Scientist: Which surface of archaeal translation initiation factor 5A does this minibinder cover?

The target sequence is MKQLSIRKTDAKSLKPGSYFIIDEEPCKVVSVEKSKPGKHGSAKANIMAIGFFDGRKRNVIMPVDRMVDVPVIDKRSATVIADLGDNLQLMDSDTYETYEVPRPKDEEMAAKIELNVGVEVWDLMGRKIITRVK

The starting binder is EEEEERNALWARLYRALERAARREGRPEEASSLFLEIPDNDRQARALLRAVERGEDLSALYEVVEEAREEEEEEEQ

This is the structural model for those sequences.
Amino acid sequence: MKQLSIRKTDAKSLKPGSYFIIDEEPCKVVSVEKSKPGKHGSAKANIMAIGFFDGRKRNVIMPVDRMVDVPVIDKRSATVIADLGDNLQLMDSDTYETYEVPRPKDEEMAAKIELNVGVEVWDLMGRKIITRVK
Amino acid sequence: EEEEERNALWARLYRALERAARREGRPEEASSLFLEIPDNDRQARALLRAVERGEDLSALYEVVEEAREEEEEEEQ
Repeated sequence: MKQLSIRKTDAKSLKPGSYFIIDEEPCKVVSVEKSKPGKHGSAKANIMAIGFFDGRKRNVIMPVDRMVDVPVIDKRSATVIADLGDNLQLMDSDTYETYEVPRPKDEEMAAKIELNVGVEVWDLMGRKIITRVK
Repeated sequence: EEEEERNALWARLYRALERAARREGRPEEASSLFLEIPDNDRQARALLRAVERGEDLSALYEVVEEAREEEEEEEQ
């Protein structure tokens, strides 16, 4: 079993489109607004981000030198082998392991779900979610 | 600088997706589209142009699908 990994970087290295962890939720950055260099005190970063699993907007302010955790994203391919209602049972295309994931919440992706369809799955911090229906 | 342009692009993209999803009565779809578009400025611009043209959510998801297919091909 591959150990989950988190990398560290400083807050000023975050960019729109990248990920970092806020309160145990992996979040995708929307914007990073930095305070002007040269003022007294630490420079600050005002970061807006979207939670990957809950879809909620977050705003956090921290010193630009604050170390933050960046999730390692494990991208998998799988096939839908059972529809359990609120969950789907998938089989990993490489390992043939089976596992359950939540049914996608977005209407467009959910409409494509049917038995034997291929999906992309992201595993972040031991949690799995369908990110694309092939 | 490039950082400022990228920050403006992605922030404008998110706001445009939010307005489009709200107009169709499906506000949660803005976050879904934003999370699904690859971390690629060219493809973020393509999505931004589609949403600003007034494309519906179904068409926006098609743009995202094309972007992800292009990224897979580029990764060898």

Colleague: It covers a hydrophobic patch around target Val30, Ile50 and Phe52, with Pro16, Lys28, Asp106 and Arg132 also in the footprint. All structures and binding changes here are computed, not measured.

Scientist: Take Arg26→Glu, Phe34→Tyr, Leu35→Asn and Glu65→Leu. Binder Phe34 and Leu35 rest against target Lys28 and Ile50, while Arg26 and Glu65 pair with target Glu107 and Arg132. Does this improve binding?

Colleague: No, predicted binding is far worse, with no reliable placement. Hydrophobic packing and charge pairing may both suffer.

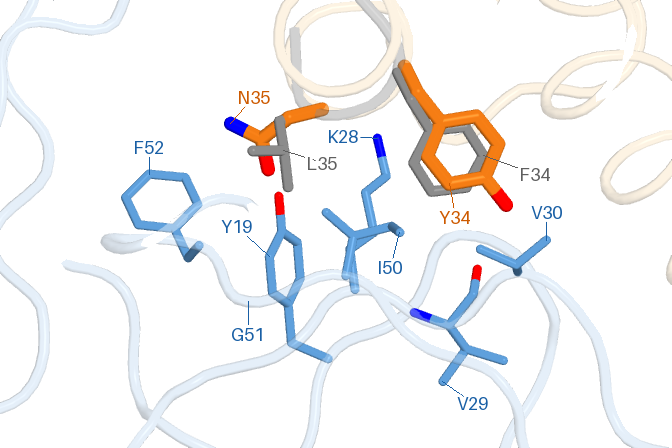
Phe34→Tyr and Leu35→Asn overlaid on the earlier pose near target Lys28 and Ile50, with old side chains gray, new ones orange and target residues blue. In every panel, a dashed line is a polar contact in that particular model; the description keeps to bonds found in a majority of the models.

Scientist: Binder Ala11 grazes target Val30 and Ser31, and Ile37's backbone hydrogen-bonds to target Lys28. Would Ala11→Ser with Ile37→Leu compromise the hold?

Colleague: Unlikely; the predicted hold tightens, making this the best design so far. Ser11 still only grazes, and Leu37 has no steady contact, so the contacts don't explain the gain.

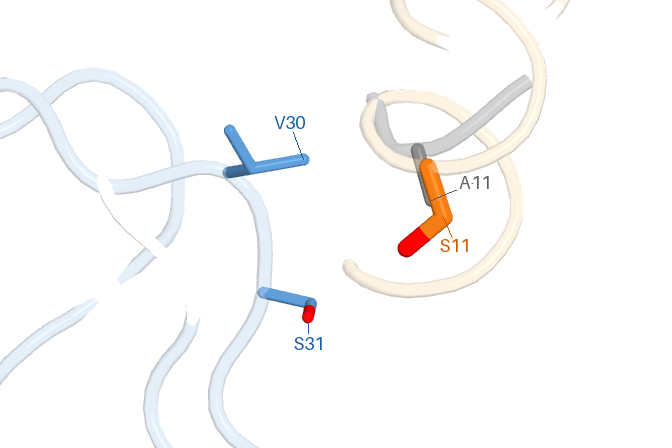
Ala11→Ser beside target Val30 and Ser31.

Scientist: Binder Arg6 touches target Pro16, and Tyr14 covers target Val30, Met48, Ile50 and Lys57. What follows from Arg6→Phe with Tyr14→Arg?

Colleague: Probably much weaker engagement, with no clear pose. Arginine may suit that hydrophobic patch and its neighboring lysine poorly.

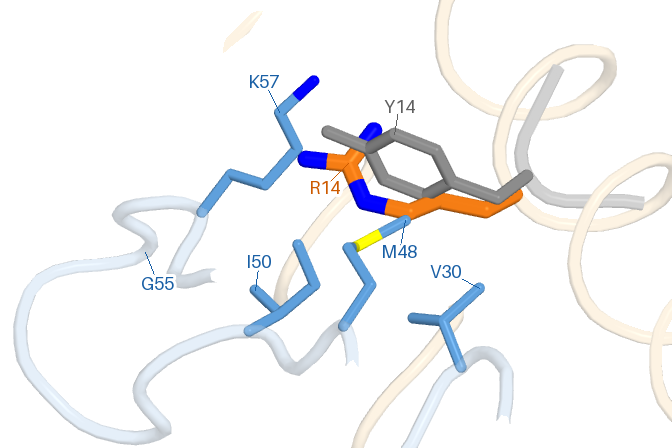
Tyr14→Arg near target Val30, Ile50 and Lys57.

Scientist: Do Ser11→Phe and Phe34→Gln improve binding? Ser11 skims the target, while Phe34 lies across target Lys28, Val29, Val30 and Ile50.

Colleague: No, modelled binding is far worse and the placement uncertain. Glutamine may forfeit hydrophobic packing, and phenylalanine may crowd position 11.

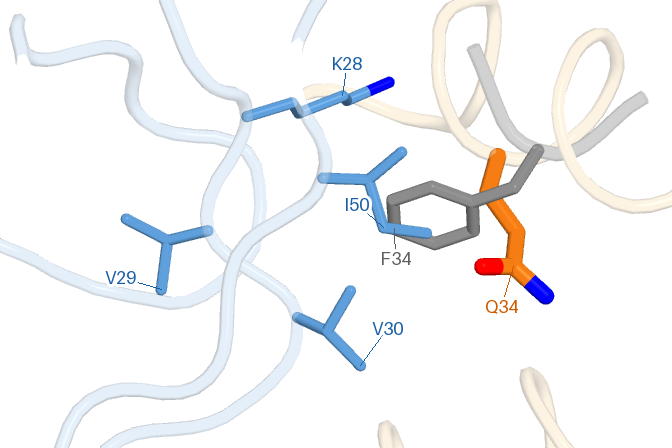
Phe34→Gln near target Lys28, Val30 and Ile50.

Scientist: Would Phe34→Met, on that same patch, compromise the hold alongside Arg68→Tyr? Arg68 leans on target Arg132.

Colleague: Yes, likely severely; no dependable pose emerges. Methionine may not replace a flat ring, though either substitution could be responsible.

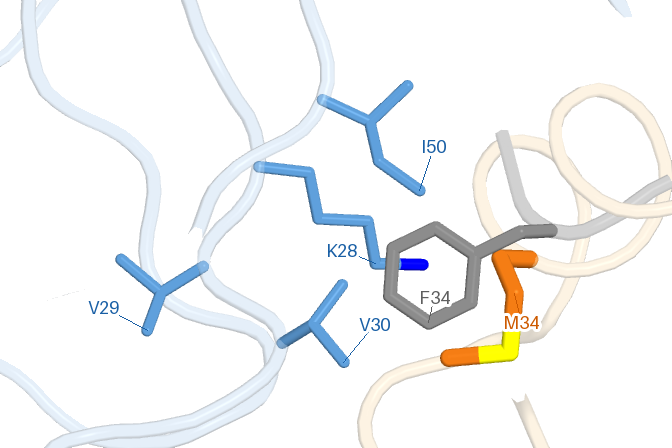
Phe34→Met near target Val29, Val30 and Ile50.

Scientist: Binder Leu35 contacts target Lys28, Ile50, Gly51 and Phe52, and Glu72 pairs with target Arg132. Predict the consequence of Leu35→Lys with Glu72→Val.

Colleague: Probably much weaker engagement. Lys35 keeps only Phe52, adding a hydrogen bond to its backbone, Val72 has no steady partner, and binder Tyr14 leaves target Lys57. Lost packing and the lost salt bridge plausibly both matter.

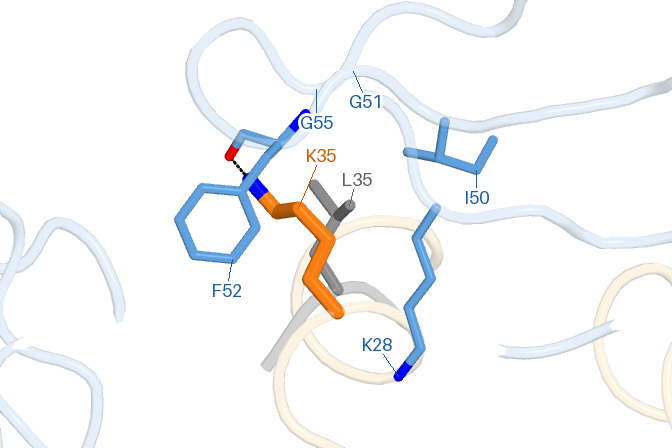
Leu35→Lys near target Lys28, Ile50 and Phe52.

Scientist: Do Arg6→Glu, Ser11→Leu, Pro38→Ile and Arg68→Glu improve binding? The arginines touch target Pro16 and Arg132, Ser11 grazes target Val30, and Pro38's backbone bonds to target Lys28.

Colleague: No, the prediction is far worse, without a settled pose. Losing proline might loosen the loop, but no substitution is isolated.

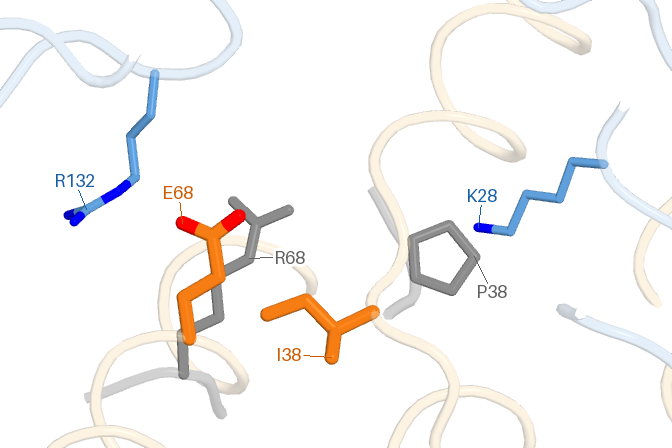
Arg68→Glu and Pro38→Ile with target Lys28 and Arg132.

Scientist: Binder Glu36 sits near like-charged target Asp106, while Tyr61 hydrogen-bonds to that aspartate and touches target Glu108. Would Glu36→Gln with Tyr61→Phe compromise the hold?

Colleague: Unlikely; the predicted hold stays about the same, and neither is kept. Gln36 brushes target Asp106, Met109 and Thr131, and Phe61 retains Glu108. Reduced repulsion may offset the lost hydrogen bond.

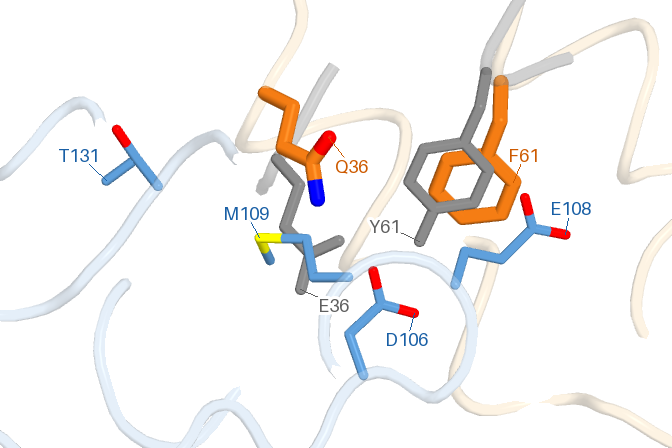
Tyr61→Phe and Glu36→Gln near target Asp106 and Glu108.

Scientist: What about Trp10→Phe, Phe34→Ser, Leu35→Phe and Glu65→Gln? Trp10 covers target Pro16 and Gly17, Phe34 and Leu35 share target Ile50, and Glu65 pairs with target Arg132.

Colleague: Expect much weaker engagement, with no trustworthy placement. Among several possible causes, serine is too small to replace Phe34's ring.

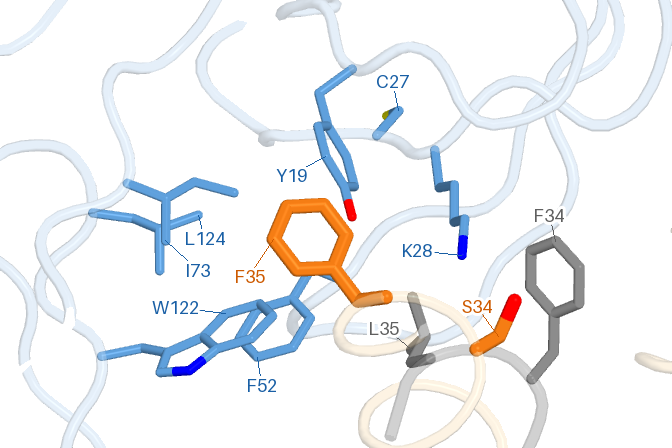
Leu35→Phe and Phe34→Ser with target Tyr19, Lys28 and Phe52.

Scientist: Do Trp10→Phe, Glu18→Lys, Ser58→Asp and Glu62→Phe improve binding? Trp10 covers target Pro16, Glu18 pairs with target Lys57, Ser58 grazes target Glu108, and Glu62 lacks a steady partner.

Colleague: No, computed binding is far worse and the pose unresolved. Lys18 and Asp58 could each face a like charge.

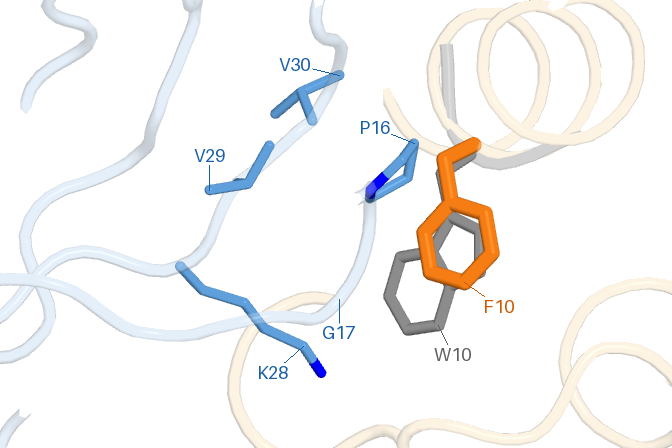
Trp10→Phe near target Pro16 and Gly17.

Scientist: Binder Asn7 hydrogen-bonds to target Val32's backbone, Tyr14 and Glu18 meet target Lys57, and Arg68 touches target Arg132. Would Asn7→Pro, Tyr14→His, Glu18→Gln and Arg68→Leu compromise the hold?

Colleague: Yes, severely in the prediction, which finds no convincing arrangement. Proline may disrupt the first helix, while histidine offers less hydrophobic surface.

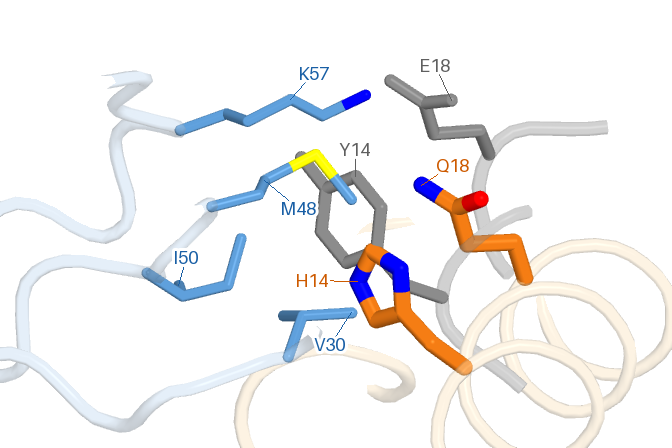
Tyr14→His and Glu18→Gln near target Ile50 and Lys57.

Scientist: Predict the effect of Trp10→Tyr, Ser31→Ala, Ser32→Asn and Glu73→Ala. Trp10 covers target Pro16 and Gly17, binder Ser31 bonds to target Gly55's backbone, and the others lack steady contacts.

Colleague: Probably stronger engagement, so all four join the best design so far. Tyr10 keeps Pro16, Ala31 touches Gly55 without the hydrogen bond, and Asn32 grazes target Asp106. Binder Asn7 gains Pro16, though some packing elsewhere is lost. The alanines may stabilize their helices; the contacts alone don't explain it.

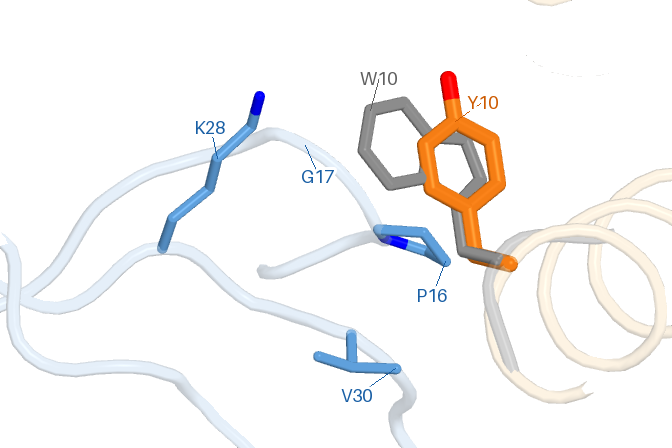
Trp10→Tyr near target Pro16 and Gly17.

Scientist: Binder Tyr14 covers target Val30, Met48 and Ile50, and Tyr61 meets target Asp106 and Glu108. Do Tyr14→Gln and Tyr61→Met improve binding?

Colleague: No, predicted binding falls sharply, leaving the placement doubtful. Removing both rings probably sacrifices broad packing surfaces.

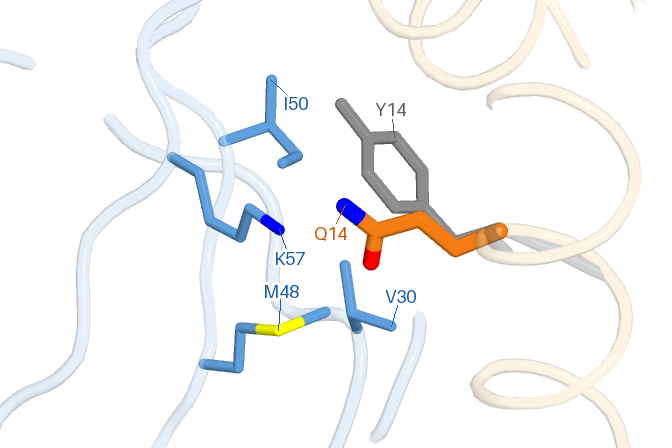
Tyr14→Gln overlaid on the earlier pose near target Val30, Met48 and Ile50.

Scientist: Would Asn7→Arg, Ala31→Met, Leu37→Phe and Asp39→Ala compromise the hold? The existing residues contact target Val32, Gly55, Lys28 and Gly17, respectively.

Colleague: Yes, a large loss is predicted, with no secure pose. The three larger side chains may crowd closely fitting positions.

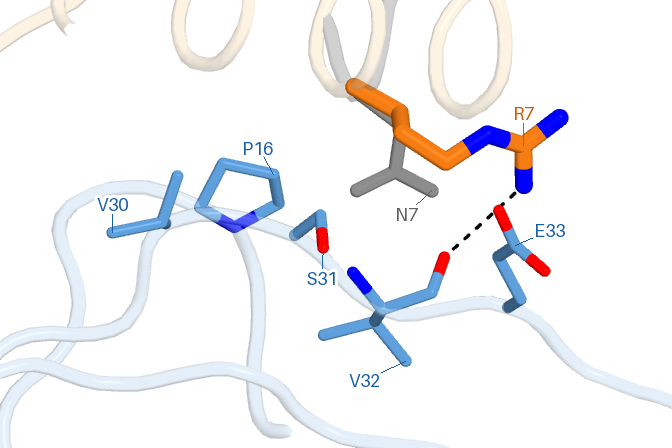
Asn7→Arg near target Pro16, Ser31 and Val32.

Scientist: What follows from Tyr14→Arg, Asn32→Asp, Phe34→His and Leu35→Phe? Asn32 brushes target Asp106, and the others all touch target Ile50.

Colleague: Probably much weaker engagement, without a credible pose. The hydrophobic cluster is likely disrupted, and Asp32 may repel Asp106.

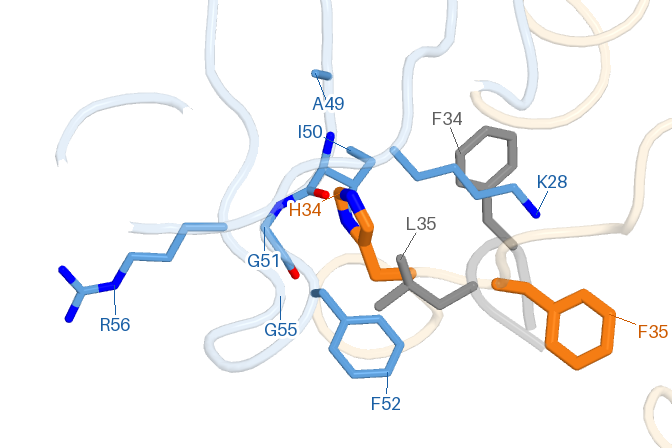
Phe34→His and Leu35→Phe overlaid on the earlier pose near target Lys28, Ile50 and Phe52.

Scientist: Do Glu3→Asp, Asn7→Thr, Asp39→Ala and Asp41→Asn improve binding? Glu3 pairs with target Lys34, Asn7 meets target Pro16, Ser31 and Val32, Asp39 touches target Gly17, and Asp41 has no steady partner.

Colleague: Yes, predicted binding improves, and all four carry forward. Asp3 keeps the salt bridge, Thr7 keeps target Ser31 and the Val32 backbone bond, and Ala39 still touches Gly17. Shorter side chains may make similar contacts with less flexibility to lose, but none earns individual credit.

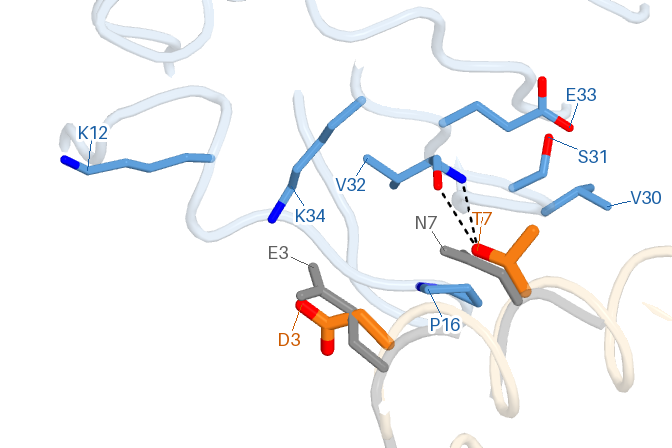
Asn7→Thr and Glu3→Asp near target Ser31, Val32 and Lys34.

Scientist: Binder Glu29 lies near target Asp106, and Asn40 makes no lasting contact. Would Glu29→Ala with Asn40→Ile compromise the hold?

Colleague: Unlikely; the modelled hold tightens, and this variant becomes the best design so far. Neither new residue steadily touches the target, so relief of charge repulsion is a plausible reason.

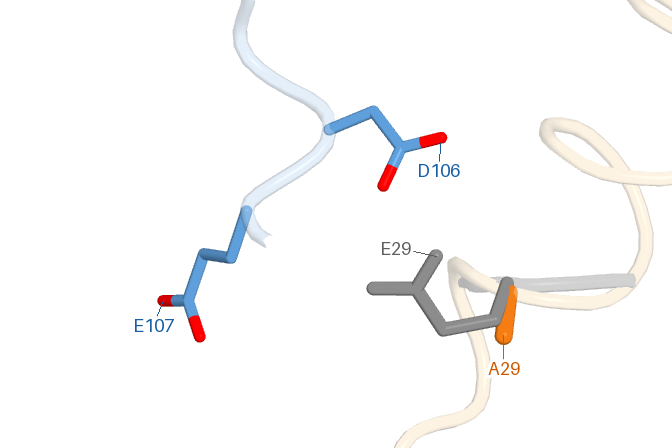
Glu29→Ala near target Asp106 and Glu107.

Scientist: Binder Tyr10 rests on target Pro16, and Glu72 pairs with target Arg132 and Lys134. Predict the consequence of Tyr10→Lys with Glu72→Ser.

Colleague: Probably much weaker engagement. Lys10 touches Pro16 and bonds to its backbone, but binder Arg6 loses those same contacts, and Ser72 holds nothing steadily. Losing the ring, the salt bridges or both could explain it.

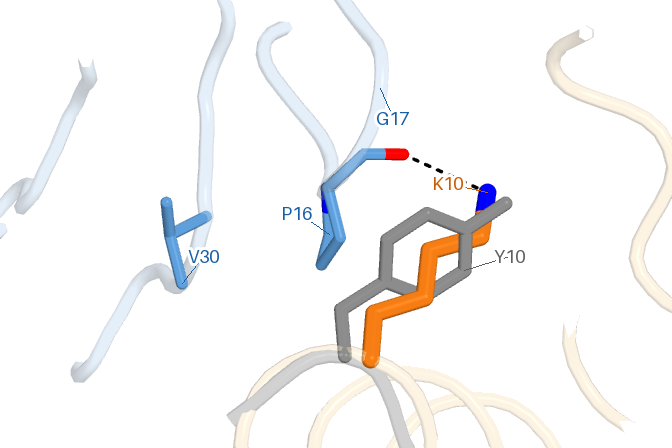
Tyr10→Lys near target Pro16 and Gly17.

Scientist: Do Thr7→Tyr and Tyr14→Pro improve binding? Thr7 meets target Ser31 and Val32, and Tyr14 covers target Val30 and Ile50.

Colleague: No, computed binding is far worse, with no firm placement. Proline probably distorts the helix, and tyrosine may overfill position 7.

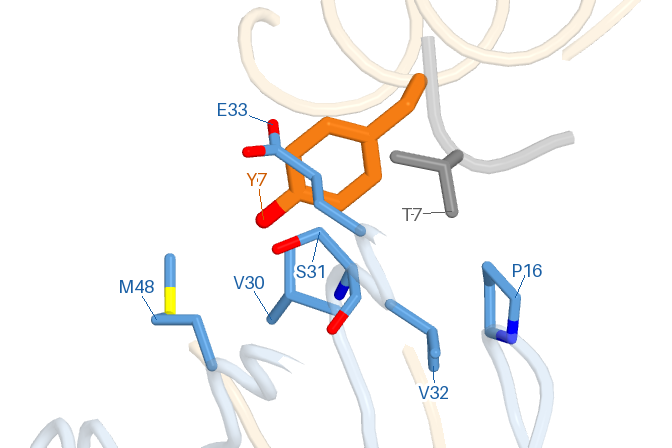
Thr7→Tyr overlaid on the earlier pose near target Ser31 and Val32.

Scientist: Which design is best overall?

Colleague: The one combining Glu3→Asp, Asn7→Thr, Trp10→Tyr, Ala11→Ser, Glu29→Ala, Ser31→Ala, Ser32→Asn, Ile37→Leu, Asp39→Ala, Asn40→Ile, Asp41→Asn and Glu73→Ala. It is predicted to bind far better than the start, with a confidently modelled interface.

Its sequence is EEDEERTALYSRLYRALERAARREGRPEAAANLFLELPAINRQARALLRAVERGEDLSALYEVVEEAREEEEAEEQ

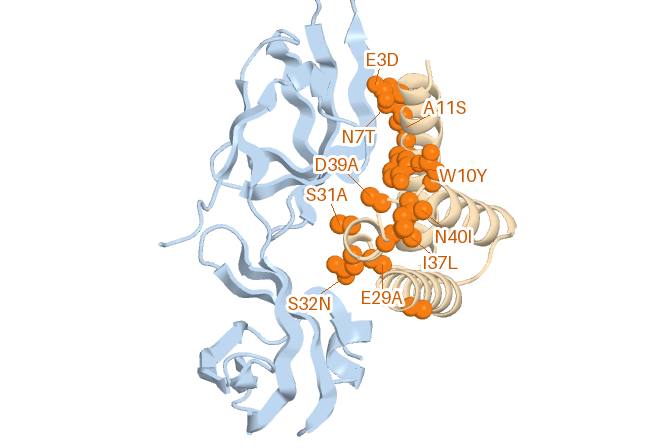
The final complex, with the target pale blue, the binder pale orange and side chains that differ from the start as orange spheres.

Scientist: So what does this target want from a binder?

Colleague: The predictions favor aromatic binder Tyr14 and Phe34 with aliphatic Leu35 over target Val30, Ile50 and Phe52, plus backbone hydrogen bonds to target Lys28. They also favor tyrosine at binder position 10 against target Pro16, and compact residues at 7, 11 and 31. Around that core, binder Asp3, Glu18 and Arg68 pair with target Lys34, Lys57 and Glu120, respectively, while binder Glu65 and Glu72 both pair with target Arg132.

They disfavor polar replacements in the hydrophobic cluster, proline in the first helix, and extra acidic residues facing target Asp106. Because the substitutions always come in groups, each single-position preference remains an inference.